Binder design notes: a nanobody against a NIPSNAP domain-containing protein

The target is a NIPSNAP domain-containing protein from Thermobacillus, and the binder is a nanobody of 123 residues, numbered here sequentially along the chain shown.

Target sequence: MFICFAEYRIAEENRERYLELMARLRPSYPMVYLYEGTDQPGLFVEVWEAGTREEAERLRAMRLAPDSPWNPVNRLASGTVRMWMFHSV

Starting nanobody, the first baseline: QVQLQESGGGLVQAGGSLRLSCTASGRTTTLLAMGWFRQAPGKDREFVAAIILYNDRTDNAGSVKGRFTISRDNAKNTVYLQMNSLKPEDTAVYYCAAQYGLLLRSEELYKYWGQGTQVTVSS

Folding the sequences together gives this model.
């Protein structure tokens, strides 16, 4: 099992817009799980589950593409959104 | 940034077969799904079949299940629609489409479209 992981902050004034955007995106991406820091309001984590390395690589490439449907998320986030791949041990 | 080109349409007698091809070019490794839609004269465009590009899982509309098979050749960035046991009601312009998501039947979520290829099934 593999995951793609992204972590970023959303300023409080953008929180509602961010959550509305995520609600519109997630039905097309059932492998995505979204978390907010329990003790760190405004810190968000995307976890993308993949069955294979090839799937994880394609999901990561899509999520970070210049024309990705996820680019509005990147514009709301502080700094540059990056994404790392991990595998189960 | 993705272009799609269909080929393989034509005239065929009922009961016959055709194979449609769709070749993708450009930034293709970011796509998650490709599929086929069709539009008969005077009718709305309808979903036919789609394939998930990283695991080859497919979805077929009920009207073509068991007759049409979608497949792909990853090395050639090409998706195929094998159409068997063709009927006059399969007559339509067939469009290849691609998207960045997994709601395979949702026409509005497909971002890239080919120009279409005519399939005509005669009695």
């Amino acid at each position: 099992m593999f995951i793609c992981f992204a972590e970023y902050r959303i300023a409080e004034e953008n929180r509602e817009r961010y959550l509305e955007l995520m609600a519109r995106l997630r039905p097309s991406y059932p492998m995505v799980y979204l978390y907010e820091g329990t003790d760190q309001p405004g810190l968000f984590v995307e976890v993308w589950e993949a069955g294979t390395r090839e799937e994880a690589e394609r999901l990561r490439a899509m999520r970070l593409a210049p024309d990705s449907p996820w680019n509005p998320v990147n514009r709301l986030a502080s700094g540059t959104v990056r994404m790392w791949m991990f595998h189960s041990v | 940034q993705v272009q799609l080109q269909e080929s393989g349409g034509g005239l065929v007698q009922a009961g016959g077969s055709l194979r449609l091809s769709c070749t993708a070019s450009g930034r293709t490794t970011t796509l998650l799904a490709m599929g086929w839609f069709r539009q008969a004269p005077g009718k709305d465009r309808e979903f036919v079949a789609a394939i998930i590009l990283y695991n080859d899982r497919t979805d077929n509309a009920g009207s073509v299940k068991g007759r049409f098979t979608i497949s792909r050749d990853n090395a050639k960035n090409t998706v195929y629609l094998q159409m068997n046991s063709l009927k006059p009601e399969d007559t339509a312009v067939y469009y290849c489409a691609a998207q960045y998501g997994l709601l395979l039947r949702s026409e509005e979520l497909y971002k890239y479209w080919g120009q279409g290829t005519q399939v005509t099934v005669s009695s």

Both the structures and the outcomes described here are computed: each verdict comes from a structure prediction model's judgement of the interface, and nothing was measured in an assay.

The first variant carried the mutation L102W, in CDR3. With L102W introduced, the affinity of the binder for the target was predicted to fall by a large margin, so the baseline stayed as it was. Leu102 had paired with the target's Ser28 through a hydrogen bond between the two backbones, and its side chain had packed against the target's Pro30 and Met31. The model could not place Trp102 reliably, so its new contacts cannot be described. A likely reason is size: tryptophan is much bulkier than leucine and may not have fitted the space that leucine used.

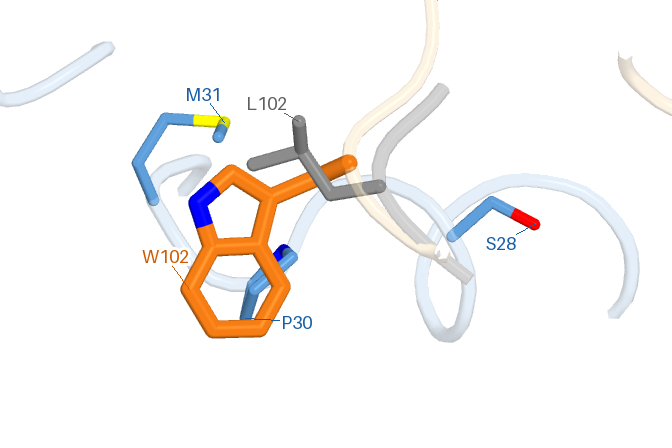
Close-up of L102W, with the old side chain in gray, the new one in orange and the target's Ser28, Pro30 and Met31 in blue. The close-ups each come from a single predicted structure, whose polar contacts are dashed; only those that persist from model to model count as bonds in the text.

The next variant was Y112K, near the end of CDR3. Under this mutation, interaction with the target was predicted to be disfavoured, and Tyr112 was kept. In the baseline, the side chain of Tyr112 made a hydrogen bond to the target's Asp67. Lys112 had almost no contact with that aspartate, and nearby Leu102 lost its packing on the target's Pro30. Lysine carries a positive charge that might seem a good match for an aspartate, but opposite charge alone apparently did not make up for the lost hydrogen bond.

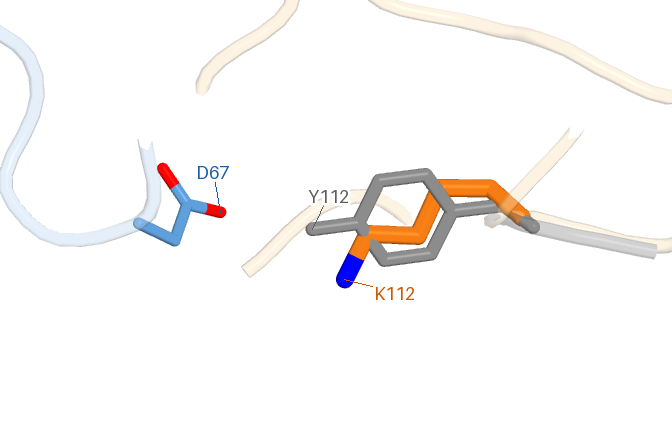
Close-up of Y112K, with the target's Asp67 drawn.

The Y100N variant changed another CDR3 tyrosine. Modelling placed Y100N below the baseline in predicted binding, and it was not kept. Tyr100 had made a backbone hydrogen bond to the target's Tyr29, packed on Met62, Asp67 and Pro69, and made a further hydrogen bond to Asp67. Asn100 kept the backbone bond and the packing on Met62 and Pro69, but lost both contacts with Asp67. Asparagine is polar but smaller than tyrosine and has no aromatic ring, which probably left it less able to cover this patch.

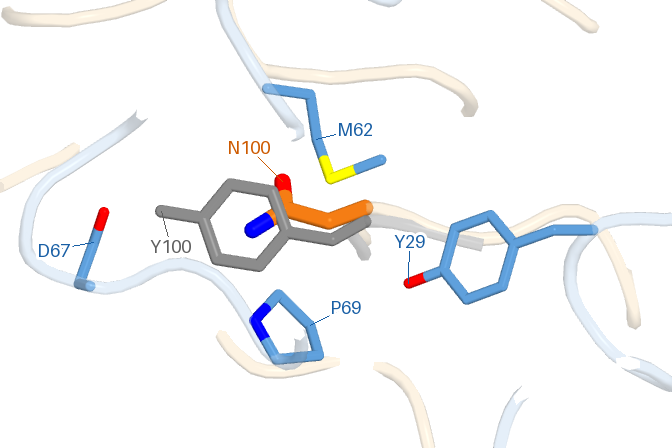
Close-up of Y100N, with the target's Tyr29, Met62, Asp67 and Pro69 drawn.

Two mutations came together in the next variant: T29Q in CDR1 and Y112N in CDR3. Following T29Q and Y112N, the binder was expected to bind the target far less tightly, and neither was carried forward. Thr29 had made a backbone hydrogen bond to the target's Arg58, and Tyr112 had bonded to Asp67. Neither replacement could be placed with confidence, so the model shows no clear substitute for either contact. Losing the tyrosine at 112 may well have hurt, but the pair does not reveal how much each mutation contributed.

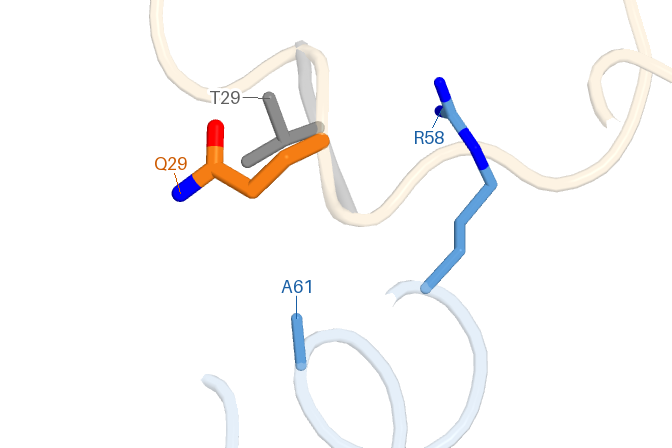
Close-up of T29Q, with the target's Arg58 and Ala61 drawn.

Another pair followed: T29D in CDR1 and Y54G in CDR2. With T29D and Y54G introduced, the affinity of the binder for the target was predicted to rise, and both mutations entered the baseline. Asp29 gave up the backbone hydrogen bond to Arg58 and only grazed Arg58 and Ala61. Tyr54 had packed on the target's Glu55 and Arg58, whereas Gly54 made a backbone hydrogen bond to Thr52. Beside it, Leu53 now packed on Arg58, and Asn55 both packed on and hydrogen-bonded to Glu55. There were losses too: Thr30 left Ala65, Leu32 left the target's Tyr29, and Leu102 lost its backbone bond to Ser28. One reading is that removing the large side chain at 54 let its neighbours approach the target, though the pair does not show which mutation brought the gain.

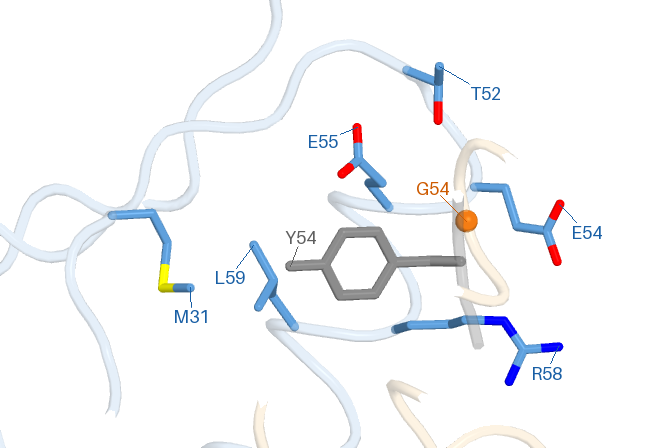
Close-up of Y54G, with the target's Met31, Thr52, Glu54, Glu55, Arg58 and Leu59 drawn.

Position 112 was then changed alone, to serine. Under the Y112S variant, interaction with the target was predicted to be disfavoured, and the baseline was unchanged. Ser112 had no lasting contact with the target, so the hydrogen bond to Asp67 was gone. Around it, Lys111 no longer packed on Asp67, Tyr100 no longer packed on Ser68, and Asn55 lost its packing on Glu55. Serine can form hydrogen bonds, but its side chain is probably too short here to do what tyrosine did.

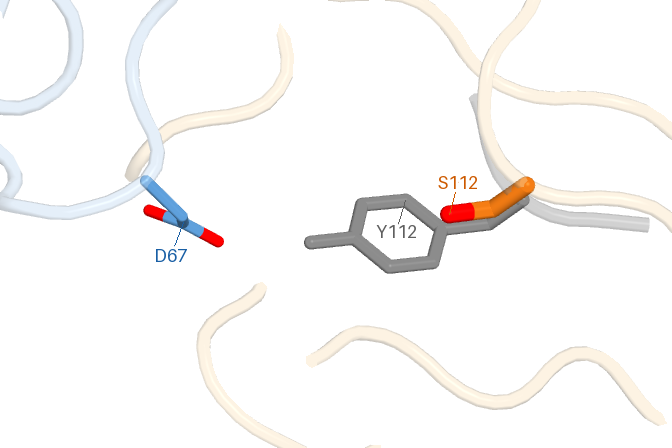
Close-up of Y112S, with the target's Asp67 drawn.

The next variant joined L102F and Y112G, both in CDR3. Modelling of L102F with Y112G placed it below the baseline in predicted binding, and neither was kept. Leu102 in this baseline packed only on Met31; Phe102 packed on the target's Tyr29, Met31 and Leu59. Gly112 made no steady contact, which removed the hydrogen bond to Asp67. Lys111 also lost its packing on Asp67, and Asn55 lost both its contacts with Glu55. The wider packing of the phenylalanine evidently did not outweigh these losses, and glycine has no side chain with which to replace tyrosine's bond.

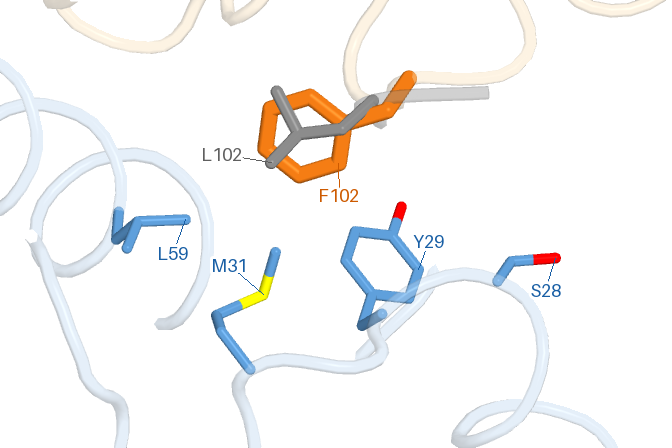
Close-up of L102F, with the target's Ser28, Tyr29, Met31 and Leu59 drawn.

G101A and Y112S, again both in CDR3, were tried as a pair. Following G101A and Y112S, the binder was expected to bind the target about as tightly as the baseline, which was therefore retained. Gly101 had scarcely met the target's Tyr29, while Ala101 packed on Ser28 and Tyr29. Leu32 also packed on Tyr29, and Leu102 regained its backbone bond to Ser28. Against that, Ser112 had no steady contact, and Tyr100 lost its hydrogen bond to Asp67 and its packing on Asp67 and Ser68. Since Y112S alone had been predicted to weaken binding, the small nonpolar side chain of Ala101 may have compensated, but G101A was not tested by itself.

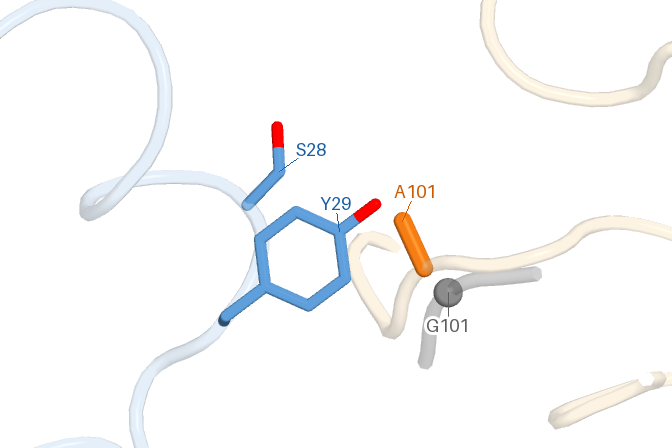
Close-up of G101A, with the target's Ser28 and Tyr29 drawn.

The next variant placed tyrosines at two positions changed earlier: D29Y and G54Y. With D29Y and G54Y introduced, the affinity of the binder for the target was predicted to fall, and Asp29 and Gly54 remained. The binder's new Tyr29 made a backbone hydrogen bond to Arg58 and packed on Ala61. Tyr54 packed on Glu55 and Arg58 but no longer had the backbone bond to Thr52. Arg27 gained packing on Pro66, Thr30 on Ala65, and Leu32 on the target's Tyr29. However, Asn55 lost its hydrogen bond to and packing on Glu55, and Arg72 lost its salt bridge with Glu54. The bulk at 54 may again have kept Asn55 away, although the two mutations cannot be judged separately here.

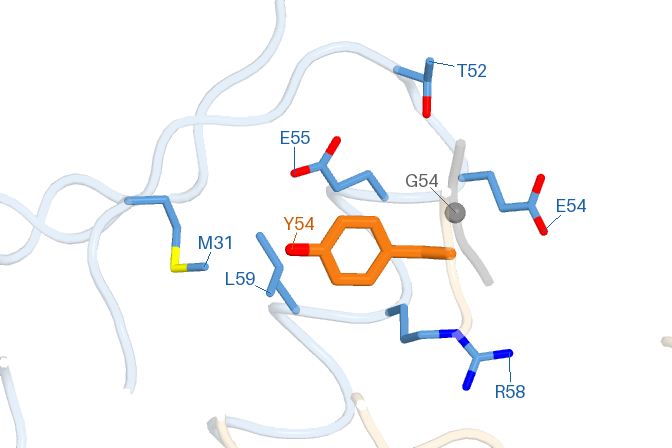
Close-up of G54Y, with the target's Met31, Thr52, Glu54, Glu55, Arg58 and Leu59 drawn.

T28Y changed a single CDR1 residue. Under the T28Y variant, interaction with the target was predicted to be favoured, and Tyr28 joined the baseline. Thr28 had met Arg58 through a backbone hydrogen bond. Tyr28 kept that bond and added packing of its side chain on the same arginine, while Thr30 regained packing on Ala65. The larger, aromatic side chain probably offered Arg58 more surface than threonine could.

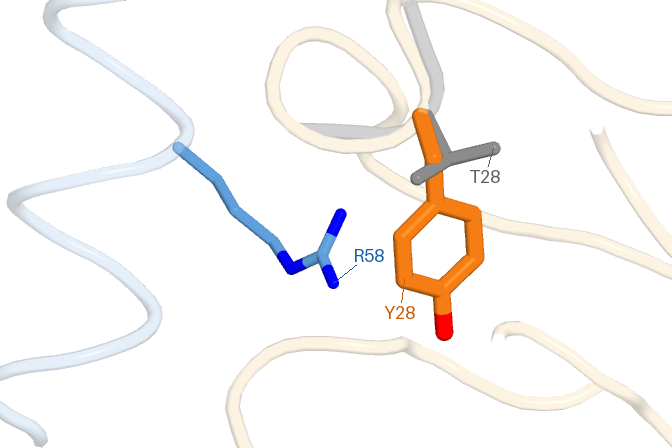
Close-up of T28Y, with the target's Arg58 drawn.

The D56P variant altered CDR2 at a residue without steady target contact. Modelling placed D56P below the baseline in predicted binding, so Asp56 was kept. Pro56 did not touch the target steadily either; the changes lay around it. Asn55 lost both its hydrogen bond to and its packing on Glu55, while Asn74 gained a hydrogen bond to Glu54. Arg72 also moved away from Arg58, whose like charge would have repelled it. Proline restricts the backbone, and this may have disturbed the neighbouring Asn55.

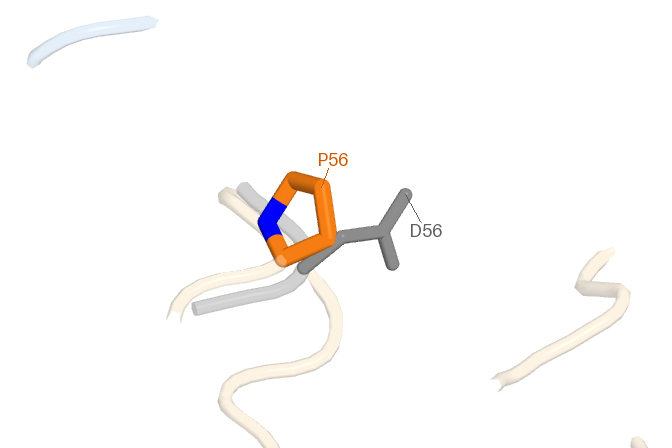
Close-up of D56P, where no target residue is close enough to be drawn.

D29Y was next tested alone. Following D29Y, the binder was expected to bind the target less tightly, and Asp29 stayed. The contacts on their own would have suggested otherwise: the binder's Tyr29 packed on Ala61, Arg27 packed on Pro66, and Tyr28 gained another hydrogen bond to Arg58. What disappeared was a negative charge close to the positively charged Arg58, which may be why aspartate was preferred despite its slight contact.

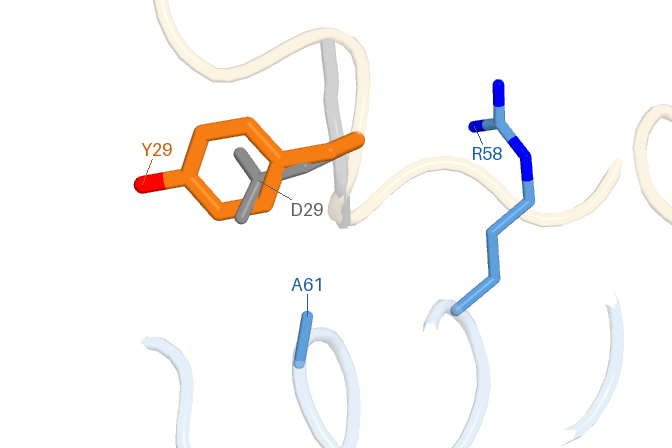
Close-up of D29Y, with the target's Arg58 and Ala61 drawn.

L31W put a large aromatic residue into CDR1. With L31W introduced, the affinity of the binder for the target was predicted to fall, and Leu31 was retained. Trp31 kept the backbone hydrogen bond to Arg58 that Leu31 had made, and Arg27 even gained a salt bridge with Asp67. These contacts do not explain the decline.

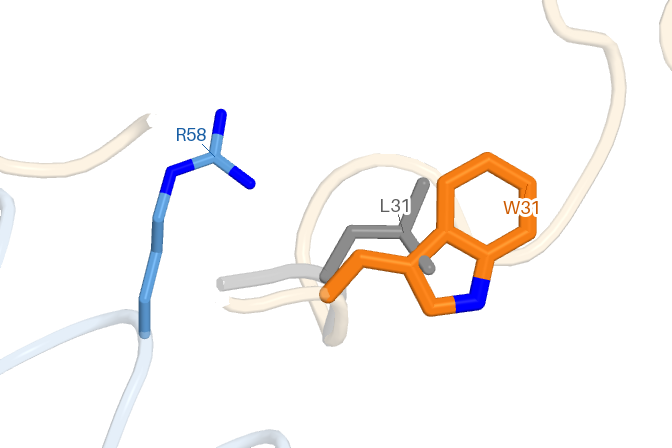
Close-up of L31W, with the target's Arg58 drawn.

Both CDR3 tyrosines changed in the next variant, Y100F with Y112A. Under Y100F and Y112A, interaction with the target was predicted to be disfavoured, and both tyrosines were kept. Phe100 preserved the backbone bond to the target's Tyr29 and the packing on Met62, Asp67, Ser68 and Pro69, but lost the hydrogen bond to Asp67. Ala112 had no steady contact, so its bond to Asp67 went too, and Thr30 lost its packing on Ala65. Neither phenylalanine nor alanine has a side-chain hydroxyl, which fits the loss of both bonds, but their separate costs remain unknown.

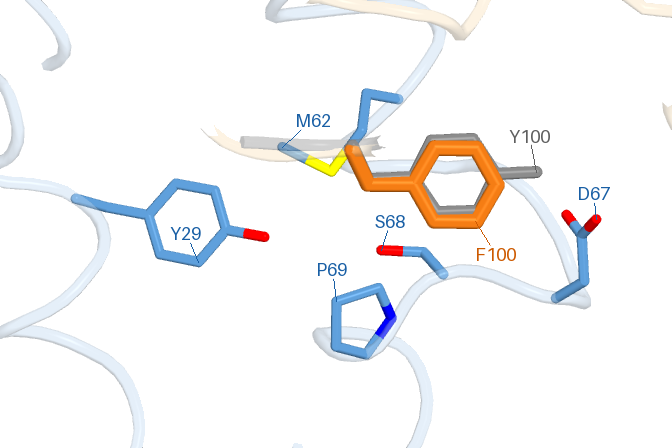
Close-up of Y100F, with the target's Tyr29, Met62, Asp67, Ser68 and Pro69 drawn.

L109E replaced a nonpolar CDR3 residue with a charged one. Modelling placed L109E above the baseline in predicted binding, and Glu109 was carried forward. Leu109 had only brushed the target's Ser28, and Glu109 made no steady contact at all. No other contact changed, so the interface does not explain the gain.

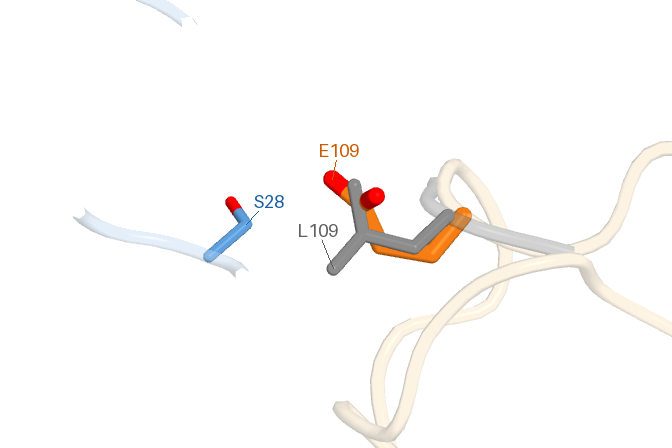
Close-up of L109E, with the target's Ser28 drawn.

Two bulky aromatic residues then entered CDR2 together, L53W and G54F. Following L53W and G54F, the binder was expected to bind the target far less tightly, and neither was kept. Trp53 still packed on Arg58, as Leu53 had. Phe54 packed on Glu55 and Arg58 but lost the backbone bond to Thr52. Asp29 gained a backbone bond to Arg58, Leu32 packed on the target's Tyr29, and Leu102 regained its backbone bond to Ser28. Meanwhile Tyr28 and Leu32 lost their packing on Arg58, and Arg72 lost its salt bridge with Glu54. Crowding around Arg58 is a plausible cause, though the share of each mutation is unknown.

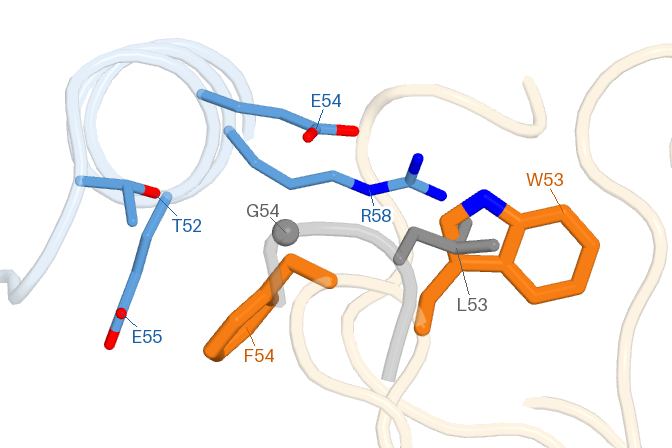
Close-up of G54F and L53W, with the target's Thr52, Glu54, Glu55 and Arg58 drawn.

L102F returned, this time without a partner. With L102F introduced, the affinity of the binder for the target was predicted to hold about steady, so Leu102 remained in the baseline. Phe102 packed on the target's Tyr29, Met31 and Leu59 where Leu102 had packed on Met31 alone, and Lys111 gained packing on Asp67. The extra nonpolar contact brought no clear benefit, and the contacts do not say why.

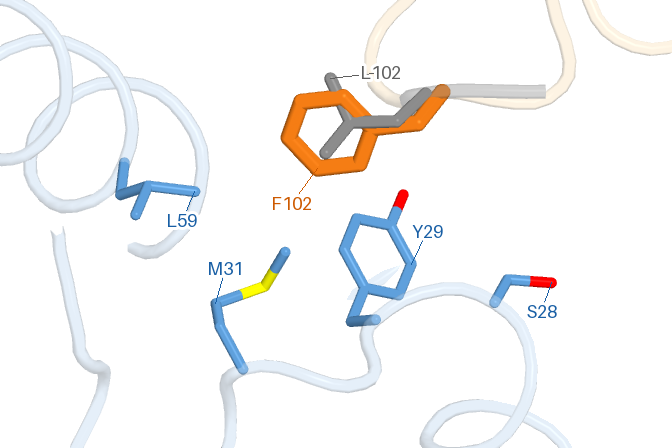
Close-up of L102F, with the target's Ser28, Tyr29, Met31 and Leu59 drawn.

G54H tested a polar ring in CDR2. Under the G54H variant, interaction with the target was predicted to be strongly disfavoured, and Gly54 was kept. His54 packed on and hydrogen-bonded to Glu55, Leu32 packed on the target's Tyr29, Leu102 regained its backbone bond to Ser28, and Leu103 packed on Ser28. In exchange, the backbone bond to Thr52 and Tyr28's packing on Arg58 were lost. A side chain at 54 probably took up room that this arrangement needed.

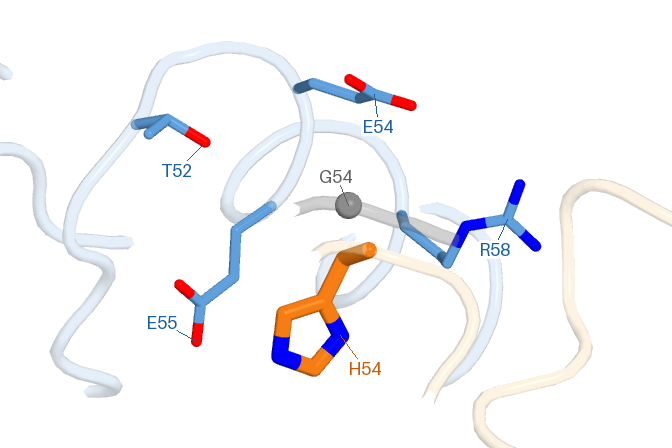
Close-up of G54H, with the target's Thr52, Glu54, Glu55 and Arg58 drawn.

The best design overall was therefore the baseline carrying T28Y, T29D, Y54G and L109E, with predicted binding far better than that of the starting nanobody.

Final nanobody: QVQLQESGGGLVQAGGSLRLSCTASGRYDTLLAMGWFRQAPGKDREFVAAIILGNDRTDNAGSVKGRFTISRDNAKNTVYLQMNSLKPEDTAVYYCAAQYGLLLRSEEEYKYWGQGTQVTVSS

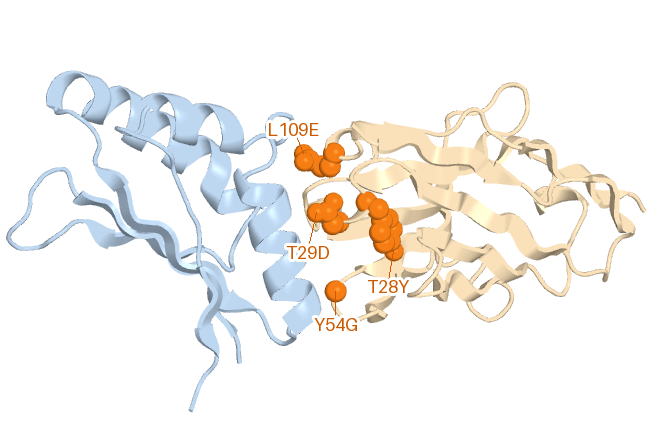
The whole final complex, with the target in pale blue, the binder in pale orange and the side chains that differ from the start shown as orange spheres.

Taken together, the predictions favor a binder that surrounds the target's Arg58 and holds on to its Asp67. Near Arg58, they favor an aromatic tyrosine at binder position 28 and a negatively charged aspartate at 29, where tyrosine was less favourable. At 54 they favor glycine: the tyrosine, phenylalanine and histidine variants all lost the backbone bond to Thr52 and fared worse, although only histidine was tested alone against glycine. Asn55, which meets Glu55, is best left undisturbed, and proline beside it at 56 is best avoided.

Near Asp67, the predictions favor tyrosine at both 100 and 112. At 112, lysine and serine were each worse alone, and asparagine, glycine and alanine appeared only in pairs that were also worse. At 100, asparagine was worse alone, while phenylalanine was tried only alongside a change at 112. Position 102 accepts leucine or phenylalanine about equally, but not tryptophan, and leucine is preferred to tryptophan at 31. Glutamate is favored over leucine at 109, for reasons the contacts do not show. The broader lesson is to avoid adding bulk merely to gain contacts: several variants touched more of the target and were still predicted to bind it less well.